The target is the DUF4367 domain-containing protein of Butyricicoccus pullicaecorum.

Target sequence: MKKWFLGLLAAALLSGCAGNAGNTQTADEIAQALDTQGLTGTVETASQSRIQTLIGTPYTYTTEDGAQIGVFVYKDTDAAQADAACVSADGAGYDRESTDGTGYNVRTSWADAPHFYRKDNIILRYIGSDADVLTALEAVCGAQFAGSAAE

Starting minibinder sequence: GHDENIVIVDAELPAVEPDEEGREMVYAKLTVYDKKERATYDITLRAPKSQEAALLQRFRDIIASL

Computed backbone of the complex, before any changes:
């Protein structure tokens, strides 16, 4: 009914990219990629947070050692990129604004170092400092887009 | 669901302040502590003054969901 993504499609129709429907991954595929990088874990659906600081469909990947990675799945890469842009560089802020100026801001005092990564249509959030976890996340996603500097 | 891990630390009555463009804006603020995650969330809702009733309803809805 509403044409909520028409304008983005025009910008994406560059030569050479017109036929690409976009890369999409599932929570299971990301979990398998993390397993391949040496983590041993399982992914399960998660409840939507009552205080939303990312709007993707939530899953939790949990390692045998109990480390938890939030996995947020979006319908496409554009949606993931738009939500990632709401996260402040330090990983402690989340800000969304509607075109009418209505806004929603959250500042979070995390208990450990925040780290945010994106792979295609998925955002991965890790609050922690485990080097094996960070190494696996960087191998799968590349450099974090927000959060504390890696140690 | 009701979650005993979520604690409302502070809730501030809405205040009207101009934004950088001189628009009268209404702000509502809520501070929440999550015992499980050991994280504090400072939440701010903002809207033009003409939408104050909708902002207050959203604010009440957020509080009720906790």
């Amino acid at each position: 009914m509403k044409k909520w993504f028409l304008g983005l499609l025009a910008a994406a129709l560059l030569s050479g990219c017109a036929g690409n429907a976009g890369n999409t991954q599932t929570a299971d595929e990301i979990a398998q990629a993390l397993d391949t990088q040496g983590l041993t874990g399982t992914v399960e659906t998660a409840s939507q947070s009552r205080i939303q600081t990312l709007i993707g469909t939530p899953y939790t990947y949990t390692t045998e050692d109990g480390a938890q990675i939030g996995v947020f799945v979006y319908k496409d890469t554009d949606a993931a990129q738009a939500d990632a842009a709401c996260v402040s560089a330090d990983g402690a802020g989340y800000d969304r604004e509607s075109t009418d100026g209505t806004g929603y801001n959250v500042r979070t005092s995390w208990a450990d170092a925040p780290h945010f990564y994106r792979k295609d249509n998925i955002i991965l959030r890790y609050i922690g400092s485990d080097a094996d976890v960070l190494t696996a996340l960087e191998a799968v996603c590349g450099a974090q887009f927000a959060g504390s500097a890696a140690e | 669901g009701h979650d005993e891990n979520i604690v409302i630390v502070d809730a501030e009555l809405p205040a009207v302040e101009p934004d950088e463009e001189g628009r009268e804006m209404v702000y509502a603020k809520l501070t929440v502590y999550d015992k499980k995650e050991r994280a504090t969330y400072d939440i701010t809702l903002r809207a033009p003054k003409s939408q104050e009733a909708a902002l207050l309803q959203r604010f009440r809805d957020i509080i009720a969901s906790l």

All structures and binding changes described here are computational predictions, not experimental observations.

The first mutant, D42E, leaves predicted binding unchanged. Position 42 lies on the binder's fourth strand, and both aspartate and glutamate form a backbone hydrogen bond with target R107. A bond between main chains need not depend on side-chain length, which probably explains the tolerance. The starting design remains the baseline.

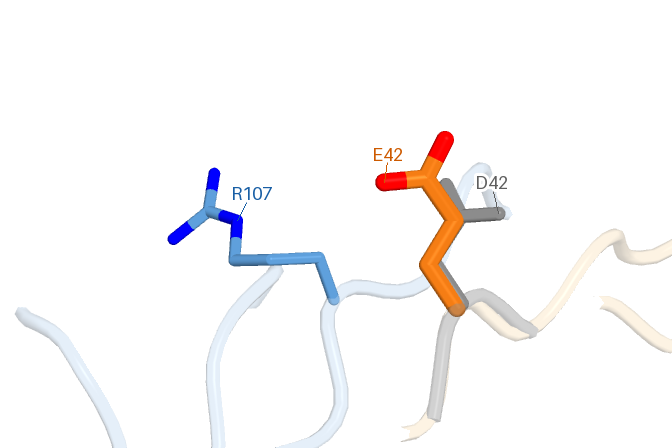
Binder substitution D42E beside target R107, with the old side chain in gray, the new one in orange and the target in blue. Only one of the repeated predictions is pictured each time, with dashes for its possible hydrogen bonds; the text counts only contacts that most of the models share.

Y41W/I43S, on the same strand, ranks far lower and is discarded. Tryptophan meets the same target residues as tyrosine (I51, V106 and T108), but serine only grazes I51, Y104 and V106, against which isoleucine had rested. Binder R58 also loses target Y104, and binder L66 loses target I51. A small polar residue is probably a poor cover for this hydrophobic surface, although the bulkier ring at 41 may share the blame.

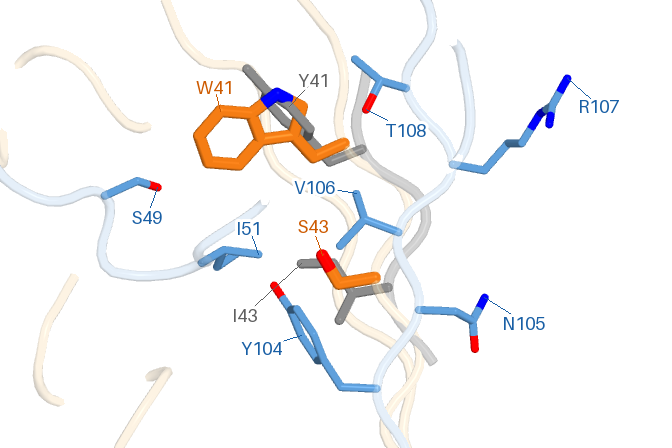
Y41W/I43S with target S49, I51 and Y104 through T108.

Predicted binding is reduced for R23F/E37R, which is also set aside. Position 23, on the third strand, has no persistent target contact in either form. Loop residue E37 only brushes target A111, whereas the arginine replacing it comes close to target R125. Repulsion between these positive charges is a plausible cause, though the two substitutions are not separated.

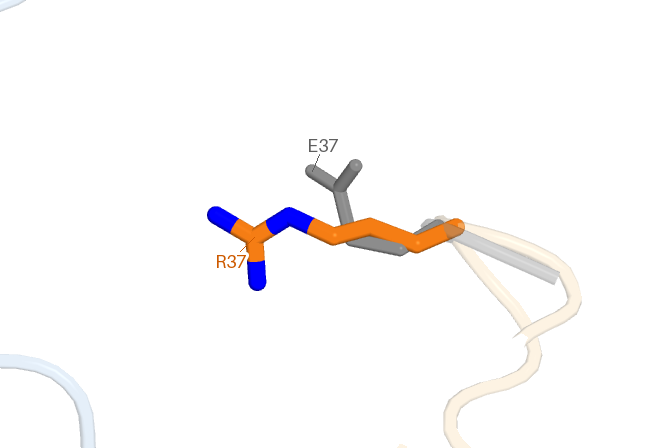
The E37R site, with no target residue near enough to be drawn.

R58A, in the binder's helix, ranks level with the baseline and is not adopted. Arginine lies against target Y104, while alanine makes only a glancing contact with target F5. Binder I43 and L45 lose Y104 as well, and binder A39 and R46 gain contact with target W110 and E97, respectively. Either these changes offset each other or close contact with Y104 contributes little.

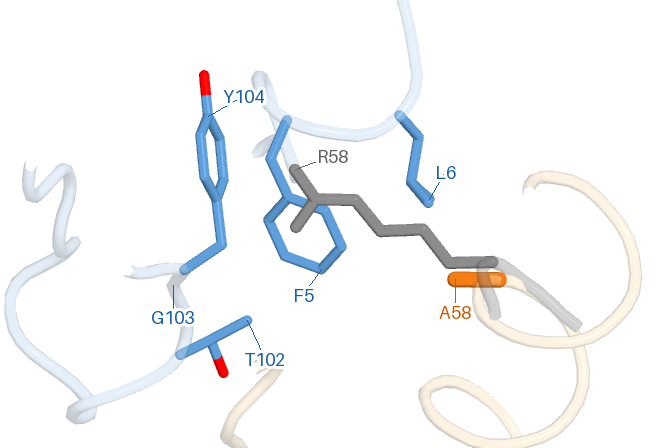
R58A with target F5, L6, T102, G103 and Y104.

The fourth-strand mutant L45R ranks lower, so leucine stays. Arginine still reaches target Y104, but binder R58 loses that ring and binder R46 loses its salt bridge to target D95. Since removing R58 has just proved tolerable, a likelier explanation is the cost of placing a charge where leucine offered a nonpolar surface.

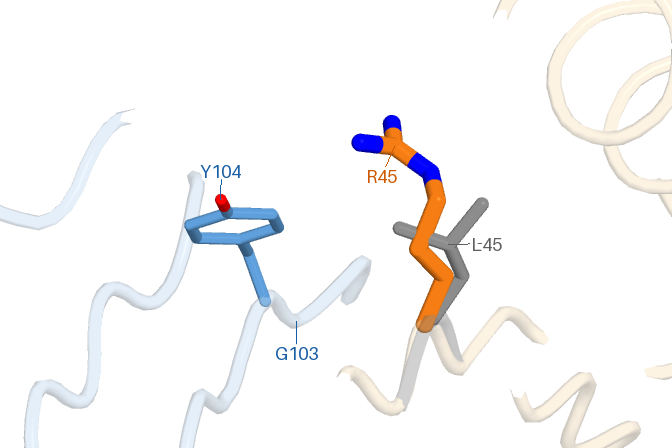
L45R with target G103 and Y104.

With R46M/Q51M, predicted binding is unchanged and the baseline stands. Methionine at 46, on the fourth strand, gives up arginine's salt bridges to target D95 and E97 but keeps the backbone hydrogen bond and contact with target G103. At binder loop position 51, glutamine's faint contacts with target D100 and T102 give way to methionine resting on G101. The salt bridges appear dispensable, unless this new contact compensates for them.

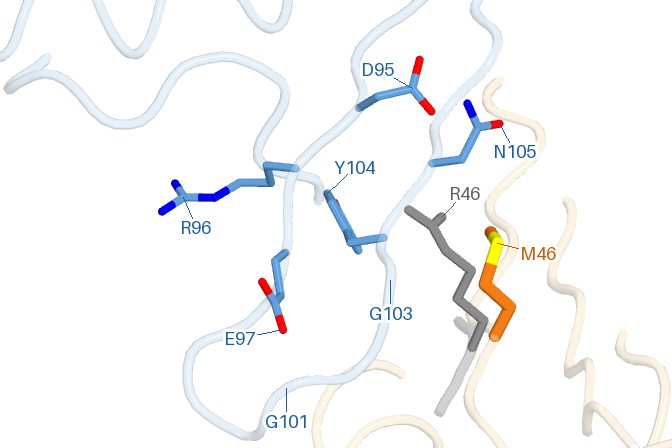
R46M with target D95, R96, E97, G101 and G103 through N105.

A39Y/L45K, both on the fourth strand, greatly reduces predicted binding and is dropped. Alanine at 39 skims target T108, S109 and W110, whereas tyrosine presses against T108, W110 and A111. Lysine at 45 retains leucine's contact with target Y104, which binder R58 again loses. The result agrees with a penalty for positive charge at 45, but crowding by the new tyrosine could also contribute.

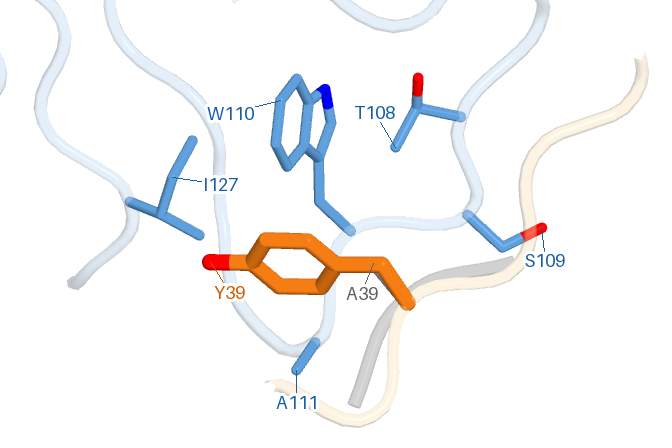
A39Y with target T108 through A111 and I127.

Y41M ranks higher and becomes the new baseline. Methionine occupies tyrosine's place against target I51, V106 and T108. Binder E37 and A39 now settle against target W110, while binder V32 loses close contact with target I51 and binder R58 with target Y104. A slender, flexible hydrophobic side chain may fit this site better than a rigid ring, allowing the neighbouring part of the binder to approach W110.

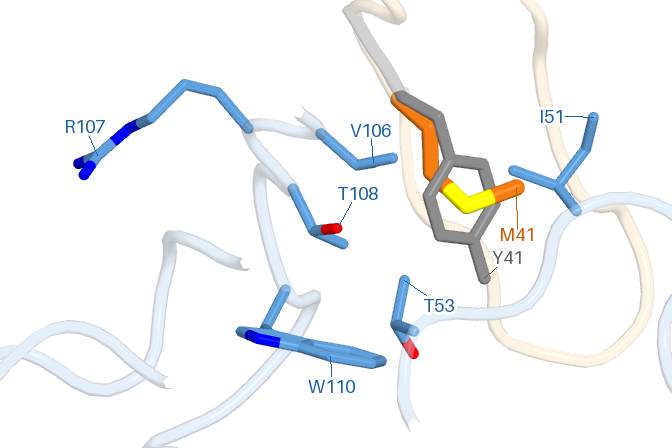
Y41M with target I51, T53, V106, R107, T108 and W110.

Against this baseline, H2R/M41F ranks lower and is not kept. In the N-terminal loop, histidine's marginal contact with target R50 disappears with arginine. Phenylalanine at 41 keeps methionine's partners and adds target T53 and W110, while binder V32 regains target I51 and binder E37 loses W110. The return of a ring may be responsible, although this pair cannot establish it.

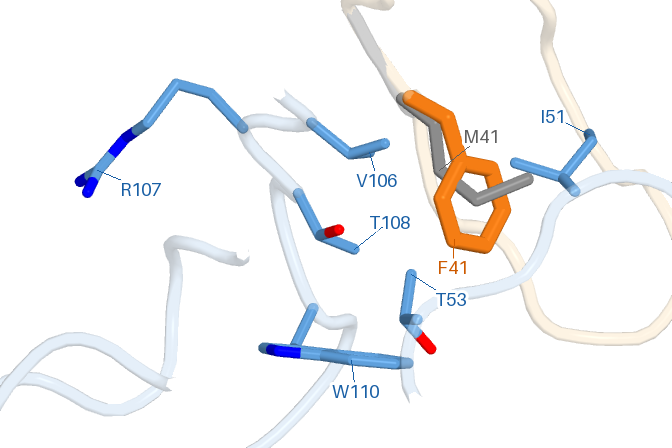
M41F, from H2R/M41F, with target I51, T53, V106, R107, T108 and W110.

R38Y/D42N makes no appreciable difference to predicted binding, and neither substitution is carried forward. On the fourth strand, arginine and tyrosine at 38 both sit at the fringe of target S109 and A111, and asparagine at 42 preserves the backbone bond to target R107. Together with D42E, this suggests that neither the length nor the charge of residue 42 is critical.

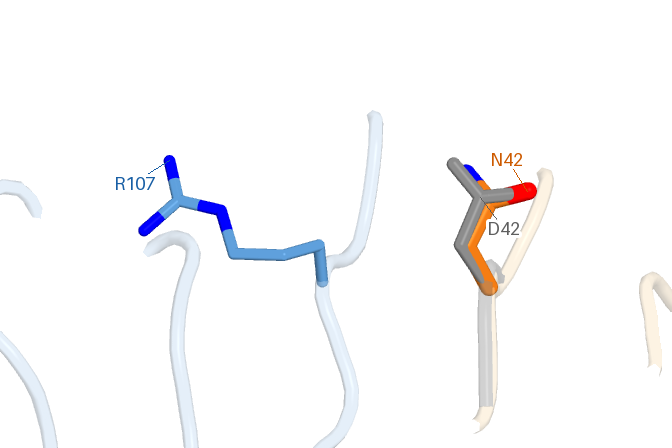
D42N beside target R107.

R46S likewise ranks alongside the baseline, so arginine is retained. Serine keeps the backbone hydrogen bond to target G103 but loses the closer fit against it and the salt bridges to target D95 and E97. Binder D3 gains a hydrogen bond to the backbone of target R50. The bridges again seem to add little, perhaps because charge pairing only just repays the cost of displacing water.

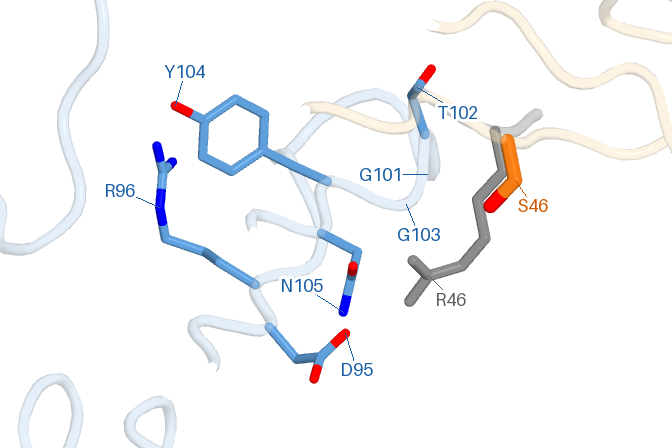
R46S with target D95, R96 and G101 through N105.

Predicted binding is improved by I43V/Q51R, which takes over as the baseline with M41 retained. Valine maintains isoleucine's contacts with target I51 and V106 but no longer lies against Y104. Unlike serine, it remains hydrophobic and is branched at the beta carbon, which suits a strand. Arginine at binder position 51 turns glutamine's slight contact with target D100 into close contact and a salt bridge. Either substitution, or both, could account for the gain.

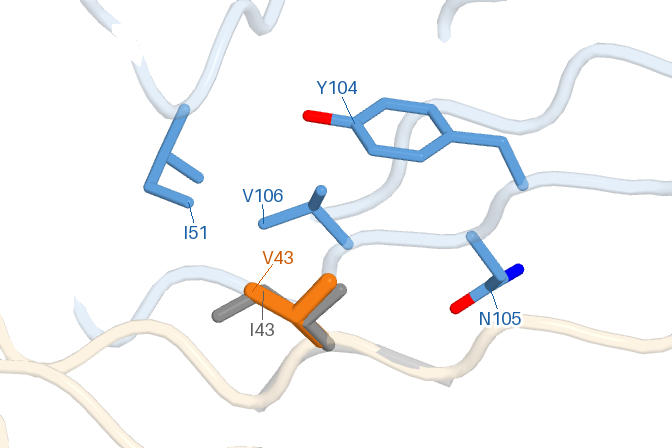
I43V with target I51, Y104, N105 and V106.

V32A/T40L leaves the ranking essentially where it is, and the baseline is kept. On the third strand, valine and alanine at 32 are both peripheral to target I51, which binder I6 now contacts. On the fourth, leucine at 40 makes the same backbone hydrogen bond to target S109 as threonine. Neither original side chain appears essential.

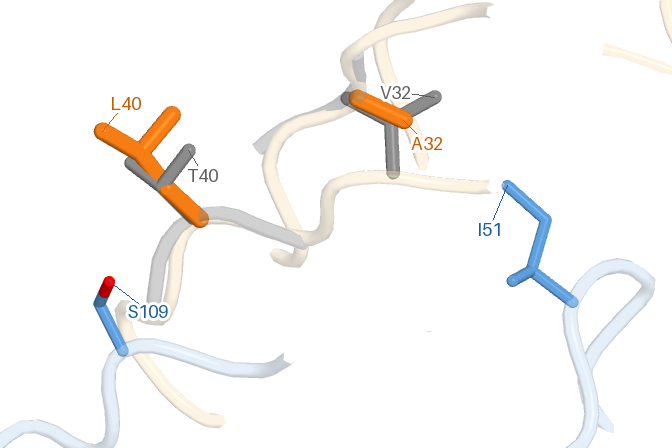
V32A/T40L with target I51 and S109.

M41F on its own reduces predicted binding, so methionine stays. The ring again adds target T53 and W110 to I51, V106 and T108. Binder V32 gains target I51 and binder V43 gains target Y104, but binder D3 loses close contact with target R50 and binder E37 with W110. Here the loss is attributable to phenylalanine, whose wider reach may come at the expense of how the surrounding binder sits.

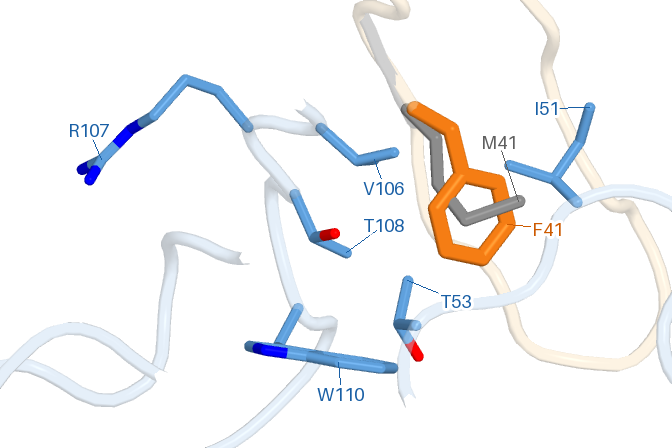
M41F alone with target I51, T53, V106, R107, T108 and W110.

When R46S is made in the current baseline, predicted binding is unchanged and the substitution is not adopted. As before, the bridges to target D95 and E97 vanish while the backbone bond to G103 survives. Binder L45 and L55 replace binder A47 against target T102, and binder R51 loses its contact and salt bridge with target D100. That this too is tolerated cautions against crediting the D100 bridge alone for the earlier gain.

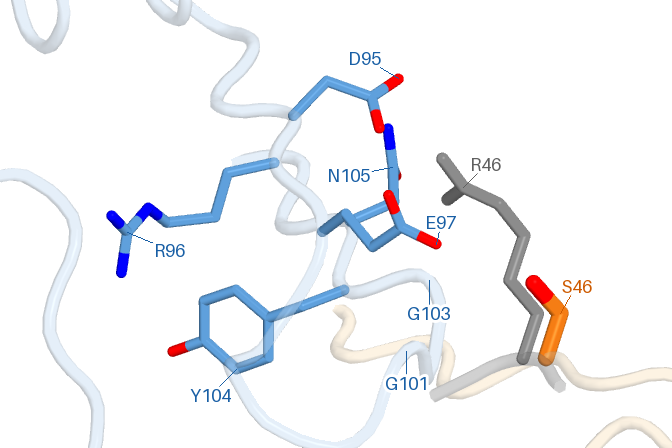
R46S with target D95, R96, E97, G101 and G103 through N105.

D19N/M41F ranks below the baseline and is discarded. Position 19, on the second strand, makes no lasting target contact with either residue. Phenylalanine lies against target V106, T108 and W110 but lacks methionine's contact with I51. Binder D3, E37 and L45 lose close contact with target R50, W110 and Y104, respectively. The known penalty of M41F is probably sufficient explanation.

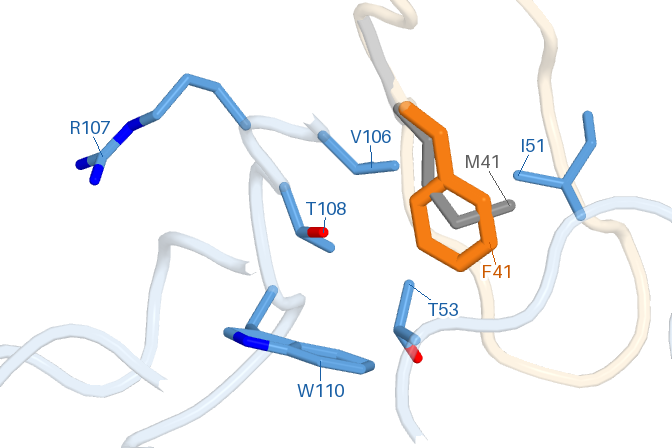
M41F, from D19N/M41F, with target I51, T53, V106, R107, T108 and W110.

For G1A/M41F, predicted binding is also reduced, and the baseline holds. Glycine and alanine at the N-terminus both merely graze target R50. Phenylalanine extends methionine's contacts to target T53 and W110, and binder V32, R38 and V43 gain target I51, A111 and Y104, respectively. Yet binder E37 loses W110, as in every mutant carrying F41, which may be a sign that the ring displaces the nearby loop.

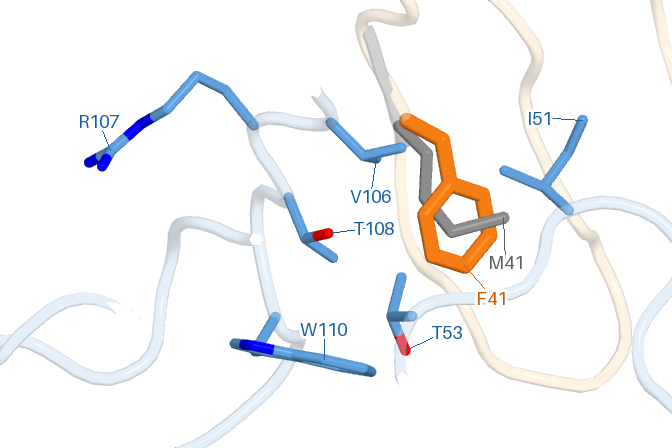
M41F, from G1A/M41F, with target I51, T53, V106, R107, T108 and W110.

T40L alone ranks about the same as the baseline, and threonine is retained. The backbone hydrogen bond to target S109 persists with leucine, supporting the inference that this position contributes mainly through its main chain.

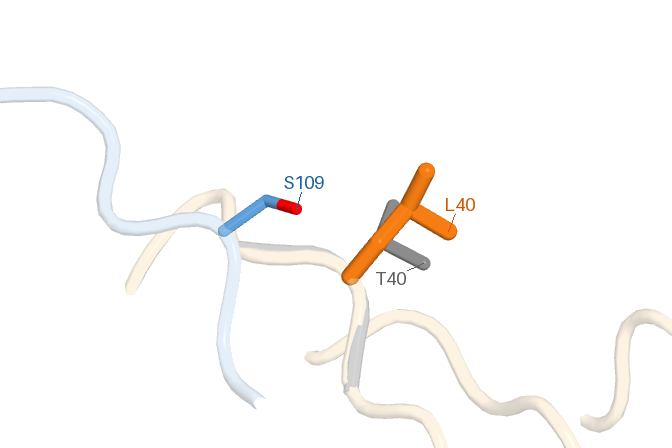
T40L beside target S109.

The best design overall carries Y41M/I43V/Q51R. It ranks far higher than the starting design, and its interface is predicted with confidence.

Final sequence: GHDENIVIVDAELPAVEPDEEGREMVYAKLTVYDKKERATMDVTLRAPKSREAALLQRFRDIIASL

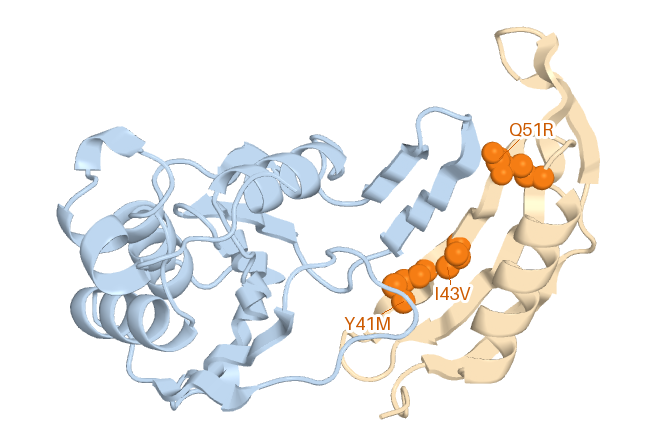
The final complex, with the target in pale blue, the binder in pale orange and the side chains that differ from the start as orange spheres.

For this target, the predictions favor a binder strand paired with the target's own, with backbone hydrogen bonds from binder positions 40, 42, 44 and 46 to target S109, R107, N105 and G103. The side chains tested at 40, 42 and 46 are largely interchangeable, and even the R46 salt bridges are expendable. The intervening positions appear more selective. Methionine is preferred to tyrosine or phenylalanine at 41, against target I51, V106 and T108. A compact hydrophobic residue such as valine suits 43, as leucine suits 45 beside target Y104, while alanine at 39 fits against target W110.

Around this strand, the best-ranked design pairs binder E37 with target R125 and binder R51 with target D100, and places binder D3 and L66 against target R50, although the separate value of these contacts is not established. The predictions argue against an aromatic ring at 41 and a positive charge at 45. Less certainly, because these occur only in double mutants, they also disfavor serine at 43, tyrosine at 39 and arginine at 37.